On its target, an SCP2 domain-containing protein, the starting nanobody covered a largely hydrophobic surface formed by helices, a short strand and an adjoining loop. All structures and binding effects described here were computed, not measured.

Target sequence: MSAKELLGQIVGRANGNEAVKKDLTGFNKVFQFKVSDSSPFYVAIENGSVALKDGDAPSPSATITGTDAVLSDMFSGKLDPIKAFMAGQIKVSGDVFSTQKLTGVISKLRA

Starting nanobody: EVQLVESGGGQVETGGSLRLSCQASGSVRTINLIAWFRQRPGKEREFVATIFYIFNKITYGSSVKGRFTISRDNAKSTVYLQMNSLKPEDTAVYYCYAKTADSESWGQGTQVTVSS

Predicted structure:
Amino acid sequence: MSAKELLGQIVGRANGNEAVKKDLTGFNKVFQFKVSDSSPFYVAIENGSVALKDGDAPSPSATITGTDAVLSDMFSGKLDPIKAFMAGQIKVSGDVFSTQKLTGVISKLRA
Amino acid sequence: EVQLVESGGGQVETGGSLRLSCQASGSVRTINLIAWFRQRPGKEREFVATIFYIFNKITYGSSVKGRFTISRDNAKSTVYLQMNSLKPEDTAVYYCYAKTADSESWGQGTQVTVSS
């Protein structure tokens, strides 16, 4: 399962979860994913709603870069994130602090 | 760019405690990971503790786990290393380290000396 497909499942669960939607109310951020071996996509969070979109966002809050396999492992909880980061397999540019809300949702709702 | 300044080092007797501080300045919101390393006399620099900001994950080196605690105060852009139950083998220069997507930074270090 691709990183985009896996994240799409998580996004669908987030939009169906009232506690998560409430937690995301007032949090308005856009997270770009640059997939070095596949097409880019981004997640937009706006007023408790989460959207997964193809391509490049016009002004992302942060950009997460990695291969499809590494991002898939990250979203499924199979990745040691510190080891992957120190090896250069994942990097995050922009407002890194804002990504904690997104990664919290991913961790809560992954299968 | 990120700049790091350590403080809180000094001399303490075996069994004592010290608290180190690492204050970050510059583009601090871009930090992916912040860590403490140390260099004992005649040894290579070794990992002590880290916070990976993206997942809020903390990891310790095996020789300090249970005795040292890393923590942060984001409002002050400061990371702390609480060192308890200190041993002479903890004598080292302690370095703060930060890694962003495109760069890494080291502090100048702070000396910790644990006497018998």

Numbering runs sequentially along each chain, not by an antibody scheme. The binder's CDR1 loop reached target Phe85, Val92 and Asp95 to Phe97. CDR2 spanned the helices bearing target Ile82 and Gln100, and CDR3 lay against target Phe85, Met86, Lys91 and Ser93. Each variant was made from the baseline, the best design up to that point.

## Variant 1: positions 29 and 52

Relative to the starting design, Arg29Tyr/Phe52Arg was predicted to bind far worse. Binder Arg29 had formed a salt bridge with target Asp95, while binder Phe52 had rested on target Pro81, Ile82 and Phe85. No reliable pose emerged, plausibly because charge was removed from a favorable site and added to a nonpolar one.

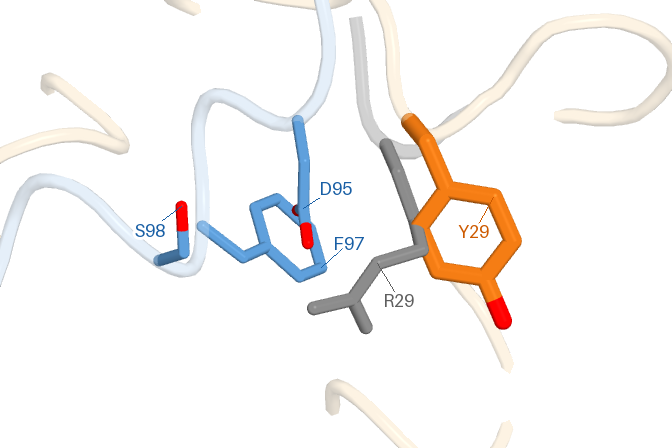
Arg29Tyr overlaid on the baseline pose, with the old side chain gray, the new one orange, and target Asp95, Phe97 and Ser98 blue. Each close-up shows one of several predicted models, with close polar atoms joined by dashes; only those that persist from model to model count as bonds in the text.

## Variant 2: positions 55 and 102

Per the model, Phe55Tyr/Asp102His probably left affinity about the same, and the baseline stayed. Tyrosine preserved the ring's contacts with target Met74 and Pro81 but lost Thr103. Binder position 102 only grazed the target, first at Lys91 and then at Ser93, so little seemed to depend on it.

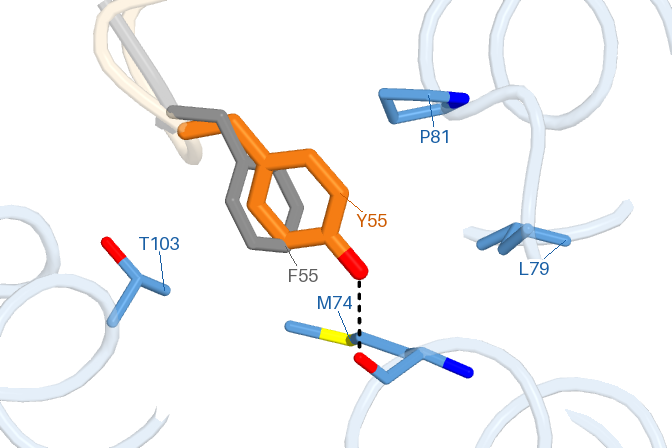
Phe55Tyr beside target Met74, Pro81 and Thr103.

## Variant 3: positions 29 and 59

The predicted interaction between the target and the Arg29Val/Thr59Phe variant suffered. Valine kept the backbone hydrogen bond to target Val96 but, being short and neutral, lost the Asp95 salt bridge and the Phe97 contact. Closer packing of binder Phe59 against target Ile82 apparently did not compensate.

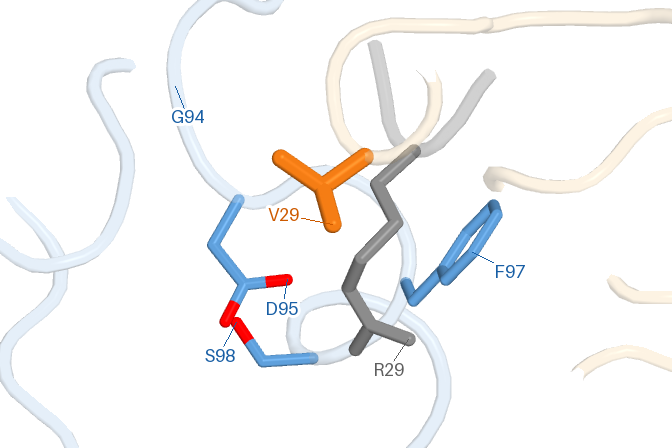
Arg29Val near target Asp95 and Phe97.

## Variant 4: positions 50 and 55

Compared with the baseline, Thr50Glu/Phe55Tyr was expected to bind worse. Tyrosine retained the old ring's contacts and had been tolerated in variant 2. The likelier cause was binder Glu50, which pressed against target Ile82, a poor partner for a charged side chain.

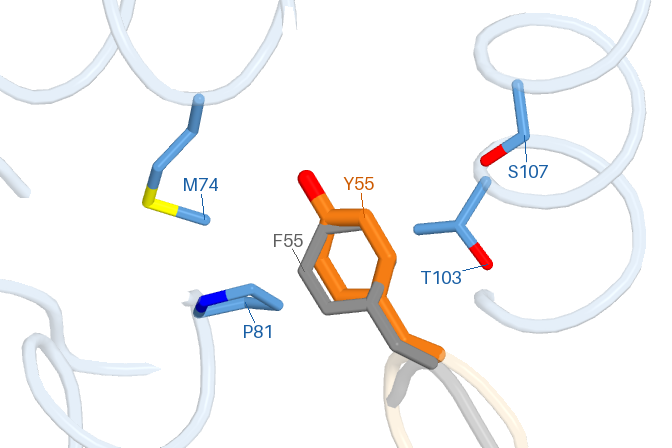
Phe55Tyr among target Met74, Pro81, Thr103 and Ser107.

## Variant 5: positions 53 and 55

In the model, Tyr53Gln/Phe55Asp probably boosted affinity, and both replacements entered the baseline. Binder position 53 kept its backbone hydrogen bond to target Gln100 but left Phe97. Position 55 gave up target Met74, Pro81 and Thr103 and sat near the like-charged Asp80.

Elsewhere, binder Lys57 traded target Ile82 for a salt bridge with Asp80, binder Asn32 reached target Val96, and binder Arg29 neared the positive target Lys29. The new bridge may have helped, but the contacts did not readily explain the gain.

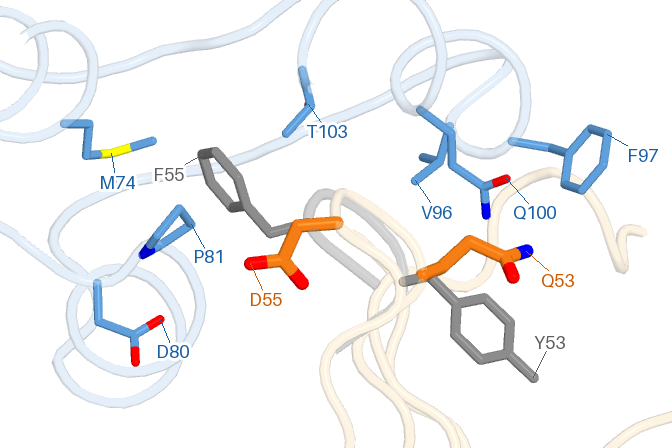
Tyr53Gln/Phe55Asp with target Met74, Asp80, Pro81, Phe97 and Gln100.

## Variant 6: positions 54 and 101

With Ile54Leu/Ala101Met, the computed interaction suffered badly and the pose became uncertain. Binder Ile54 had nestled against target Val92 and Val96, its backbone hydrogen-bonded to Thr103, and binder Ala101 had lain on target Lys91 and Ser93. Leucine's different branching or methionine's length may have spoiled these fits.

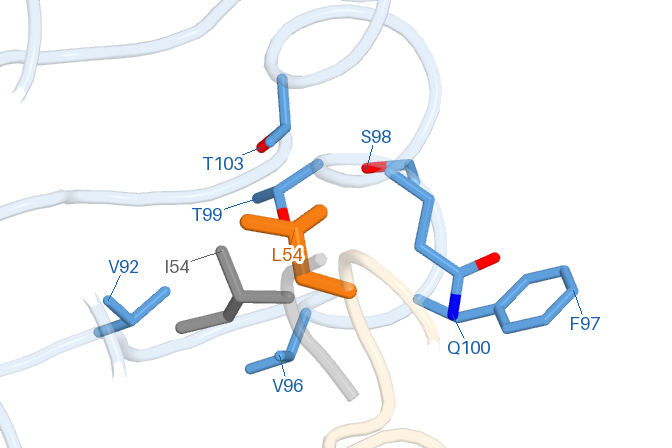
Ile54Leu overlaid on the baseline pose near target Val92, Val96 and Thr103.

## Variant 7: positions 33 and 54

Against the baseline, Leu33Ile/Ile54Val was predicted to bind far worse. Binder Leu33 had touched target Ile82 and Phe85, and valine shortened the side chain facing target Val92 and Val96. Both replacements stayed hydrophobic, yet no dependable complex formed, suggesting that shape mattered too.

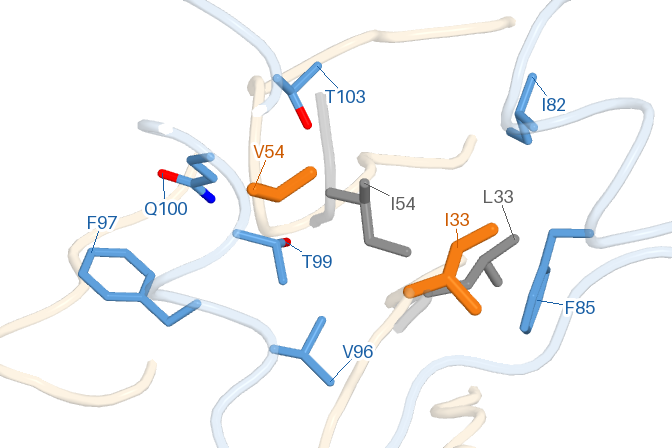
Leu33Ile/Ile54Val overlaid on the baseline pose beside target Ile82, Phe85 and Val96.

## Variant 8: positions 31 and 52

Per the model, Ile31Pro/Phe52Met probably lowered affinity sharply, leaving the binder's placement unresolved. Binder Ile31 had only brushed target Val96, but proline restricts the backbone and could have distorted CDR1. Flexible methionine may also have fitted target Pro81, Ile82 and Phe85 less well than the ring had.

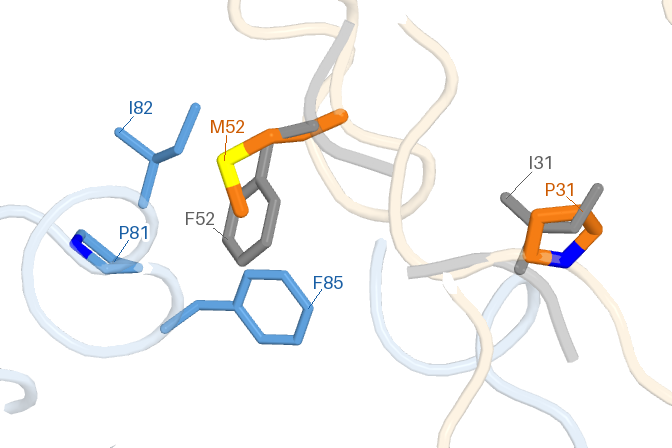
Ile31Pro/Phe52Met superimposed on the baseline pose with target Pro81, Ile82 and Phe85.

## Variant 9: positions 30 and 56

The modelled interaction of the Thr30Leu/Asn56Lys variant weakened greatly, with no trustworthy pose. Binder Thr30 had skimmed target Gly94 and Val96, and binder Asn56 had hydrogen-bonded to target Gln100. Leucine may have crowded its site, or lysine failed to reproduce that bond.

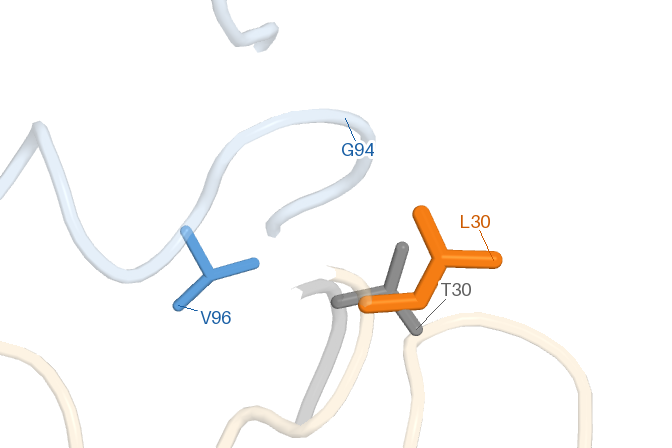
Thr30Leu overlaid on the baseline pose near target Gly94 and Val96.

## Variant 10: positions 52 and 101

Relative to the baseline, Phe52Tyr/Ala101Val was expected to bind far worse. Its contacts could not be established. Tyrosine would have brought a hydroxyl to the nonpolar patch around target Ile82, and valine added bulk where alanine had met target Lys91 and Ser93. Either could have been costly.

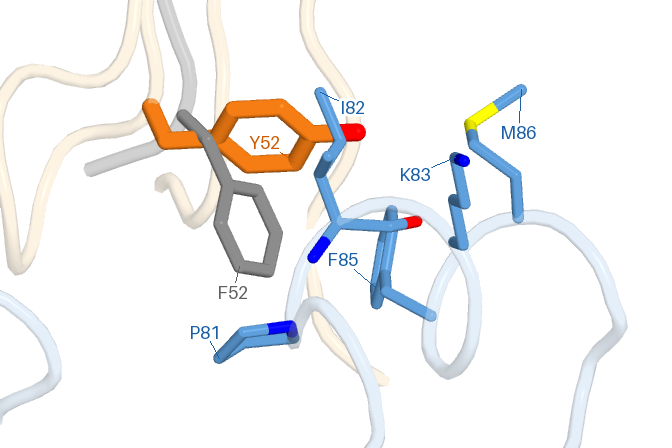
Phe52Tyr overlaid on the baseline pose beside target Pro81, Ile82 and Phe85.

## Variant 11: positions 30 and 54

According to the model, Thr30Asp/Ile54Thr probably cut affinity steeply, and no clear binding mode remained. Threonine branches like isoleucine but is smaller and polar, perhaps a poor match for target Val92 and Val96. Aspartate also introduced charge near target Gly94, next in sequence to the acidic Asp95.

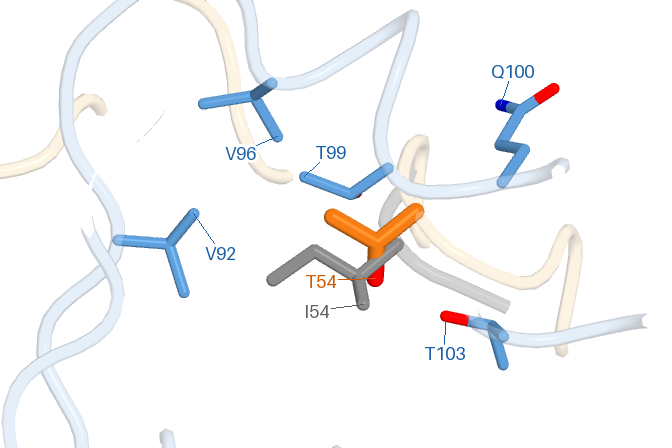
Ile54Thr superimposed on the baseline pose with target Val92, Val96 and Thr103.

## Variant 12: positions 52 and 53

The predicted interaction benefited from Phe52Leu/Gln53Val, and this variant became the baseline. Leucine held the ring's contacts with target Pro81, Ile82 and Phe85. Valine kept the backbone bond to target Gln100 and added nonpolar packing against Val96 and Phe97.

Binder Leu33 and Phe47 now reached target Met86, and binder Asn32 shifted from target Val96 to Val92, which binder Ile54 left. Binder Arg29 was no longer close to target Lys29. Better hydrophobic packing and less repulsion may explain the gain, though neither replacement was tested alone.

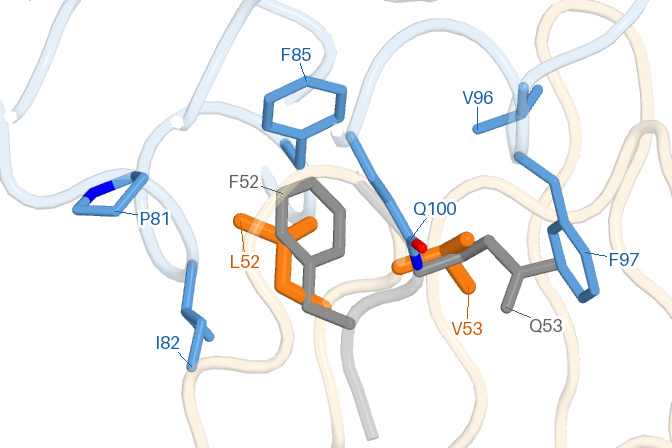
Phe52Leu/Gln53Val with target Pro81, Ile82, Phe85, Val96, Phe97 and Gln100.

## Variant 13: positions 32 and 52

Compared with the new baseline, Asn32Gln/Leu52Phe was predicted to bind far worse and lacked a reliable pose. Binder Asn32 had touched target Phe85 and Val92 and hydrogen-bonded to the Val92 backbone. Earlier baselines accommodated phenylalanine, so glutamine's extra length was the stronger suspect, although the ring may no longer have fitted.

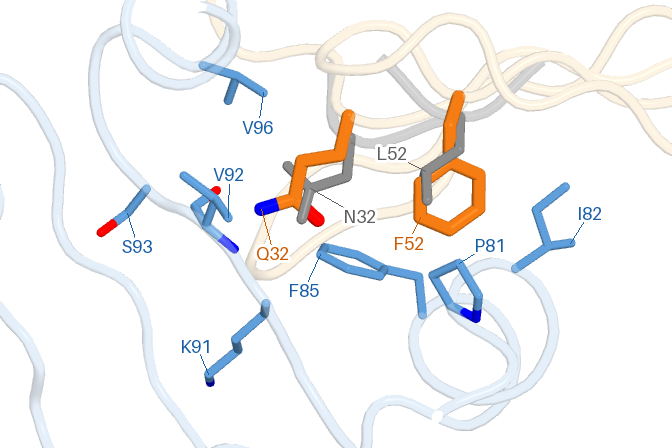
Asn32Gln/Leu52Phe overlaid on the baseline pose near target Ile82, Phe85 and Val92.

## Variant 14: positions 31 and 50

Per the model, Ile31Thr/Thr50Leu probably reduced affinity greatly, and the new contacts were uncertain. Binder Thr50 already rested against target Ile82, perhaps leaving no room for leucine. Binder Ile31 had scarcely reached target Val96 but may have supported its own loop.

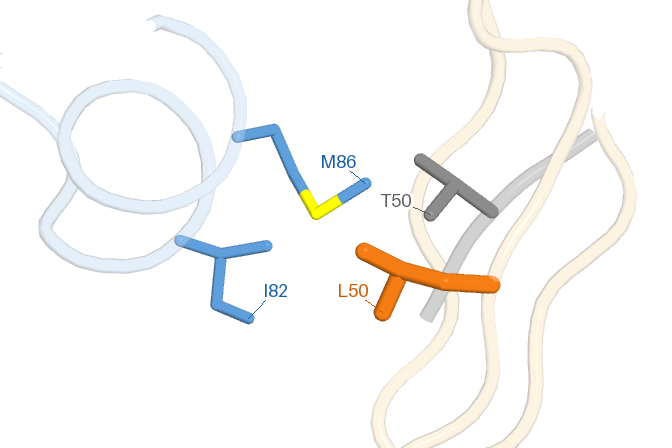
Thr50Leu beside target Ile82 and Met86.

## Variant 15: positions 29 and 52

The computed interaction with the Arg29Val/Leu52Arg variant suffered severely, yielding no credible complex. As in variant 1, the binder lost the arginine that paired with target Asp95 and gained one where a hydrophobic side chain had covered target Pro81, Ile82 and Phe85. Both changes plausibly hurt.

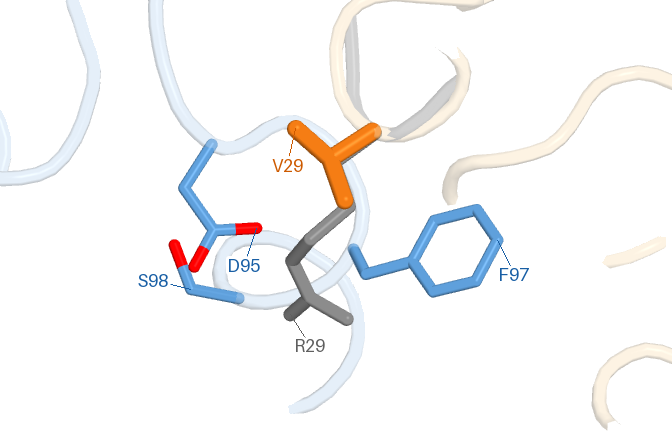
Arg29Val overlaid on the baseline pose near target Asp95 and Phe97.

## Variant 16: positions 57 and 58

Relative to the baseline, Lys57Pro/Ile58Gln was expected to bind far worse and could not be placed reliably. Binder Lys57 had lain along target Pro81 and Ile82, while binder Ile58 made only glancing contact with the latter. Proline may have removed that packing and disturbed the CDR2 backbone.

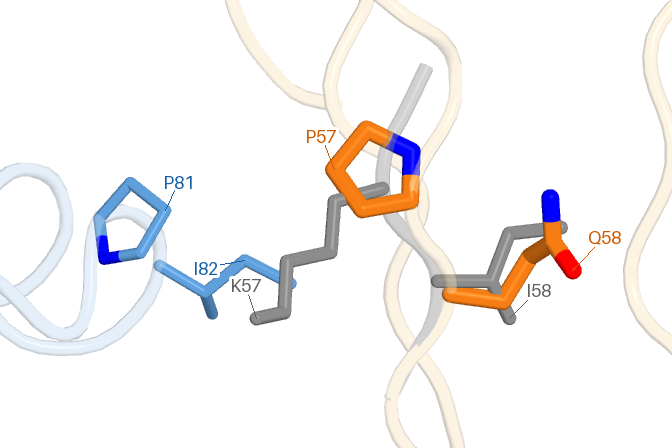
Lys57Pro/Ile58Gln superimposed on the baseline pose with target Pro81 and Ile82.

## Variant 17: positions 32 and 99

In the model, Asn32Ile/Lys99Leu probably lowered affinity drastically, leaving the pose in doubt. Isoleucine's side chain could not supply the hydrogen bond to the target's Val92 backbone, and leucine may have lacked lysine's reach across target Phe85 and Met86.

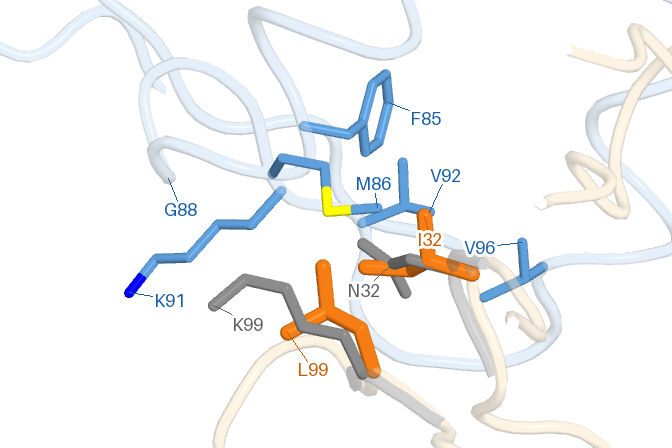
Asn32Ile/Lys99Leu overlaid on the baseline pose beside target Phe85, Met86 and Val92.

## Variant 18: positions 54 and 59

With Ile54Ser/Thr59Trp, the predicted interaction deteriorated heavily, and no convincing pose was found. Binder Ile54 had leaned on target Phe85 in this baseline, a contact that small, polar serine would struggle to keep. Tryptophan may also have been too large where threonine had grazed target Ile82.

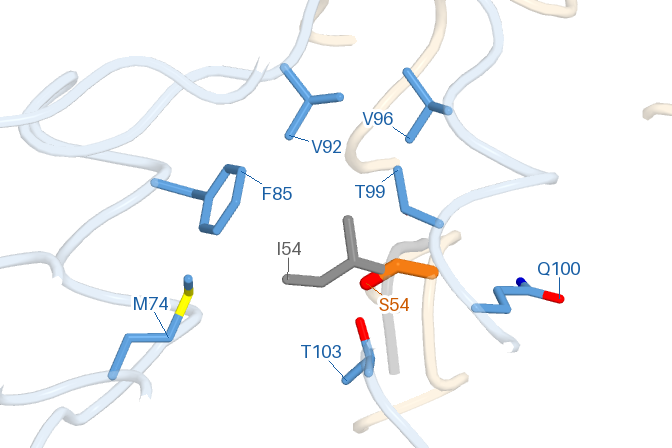
Ile54Ser overlaid on the baseline pose near target Phe85, Val92 and Thr103.

## The resulting design

Variant 12 was the best overall and was predicted to bind far better than the start, from which it differed by Phe52Leu/Tyr53Val/Phe55Asp.

Final nanobody: EVQLVESGGGQVETGGSLRLSCQASGSVRTINLIAWFRQRPGKEREFVATILVIDNKITYGSSVKGRFTISRDNAKSTVYLQMNSLKPEDTAVYYCYAKTADSESWGQGTQVTVSS

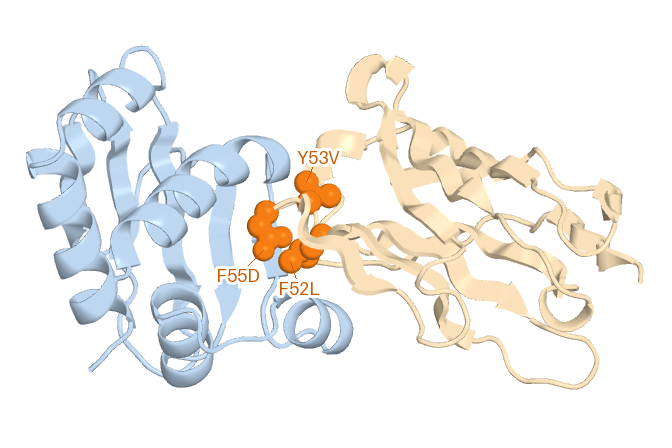
The final complex, with the target pale blue, the binder pale orange and the side chains that differ from the start as orange spheres.

The predictions favored a binder with closely fitted aliphatic side chains in CDR2: Leu52 on target Pro81, Ile82 and Phe85, Val53 on target Val96 and Phe97, and Ile54 on target Phe85, backed by main-chain hydrogen bonds to target Gln100 and Thr103. Binder position 55 needed no ring and accepted aspartate.

Around this core, the favored designs kept Arg29 for target Asp95, Asn32 for the target's Val92 backbone, the long Lys99 across target Phe85 and Met86, and small side chains at binder positions 50 and 101. The predictions disfavored charge at binder positions 50 and 52, proline at 31 and 57, and every variant that replaced Arg29, Asn32 or Ile54. Because replacements came in pairs, these individual preferences remain inferences, but together they suggest avoiding added bulk or hydrophobicity where it would cost a close fit or a polar anchor.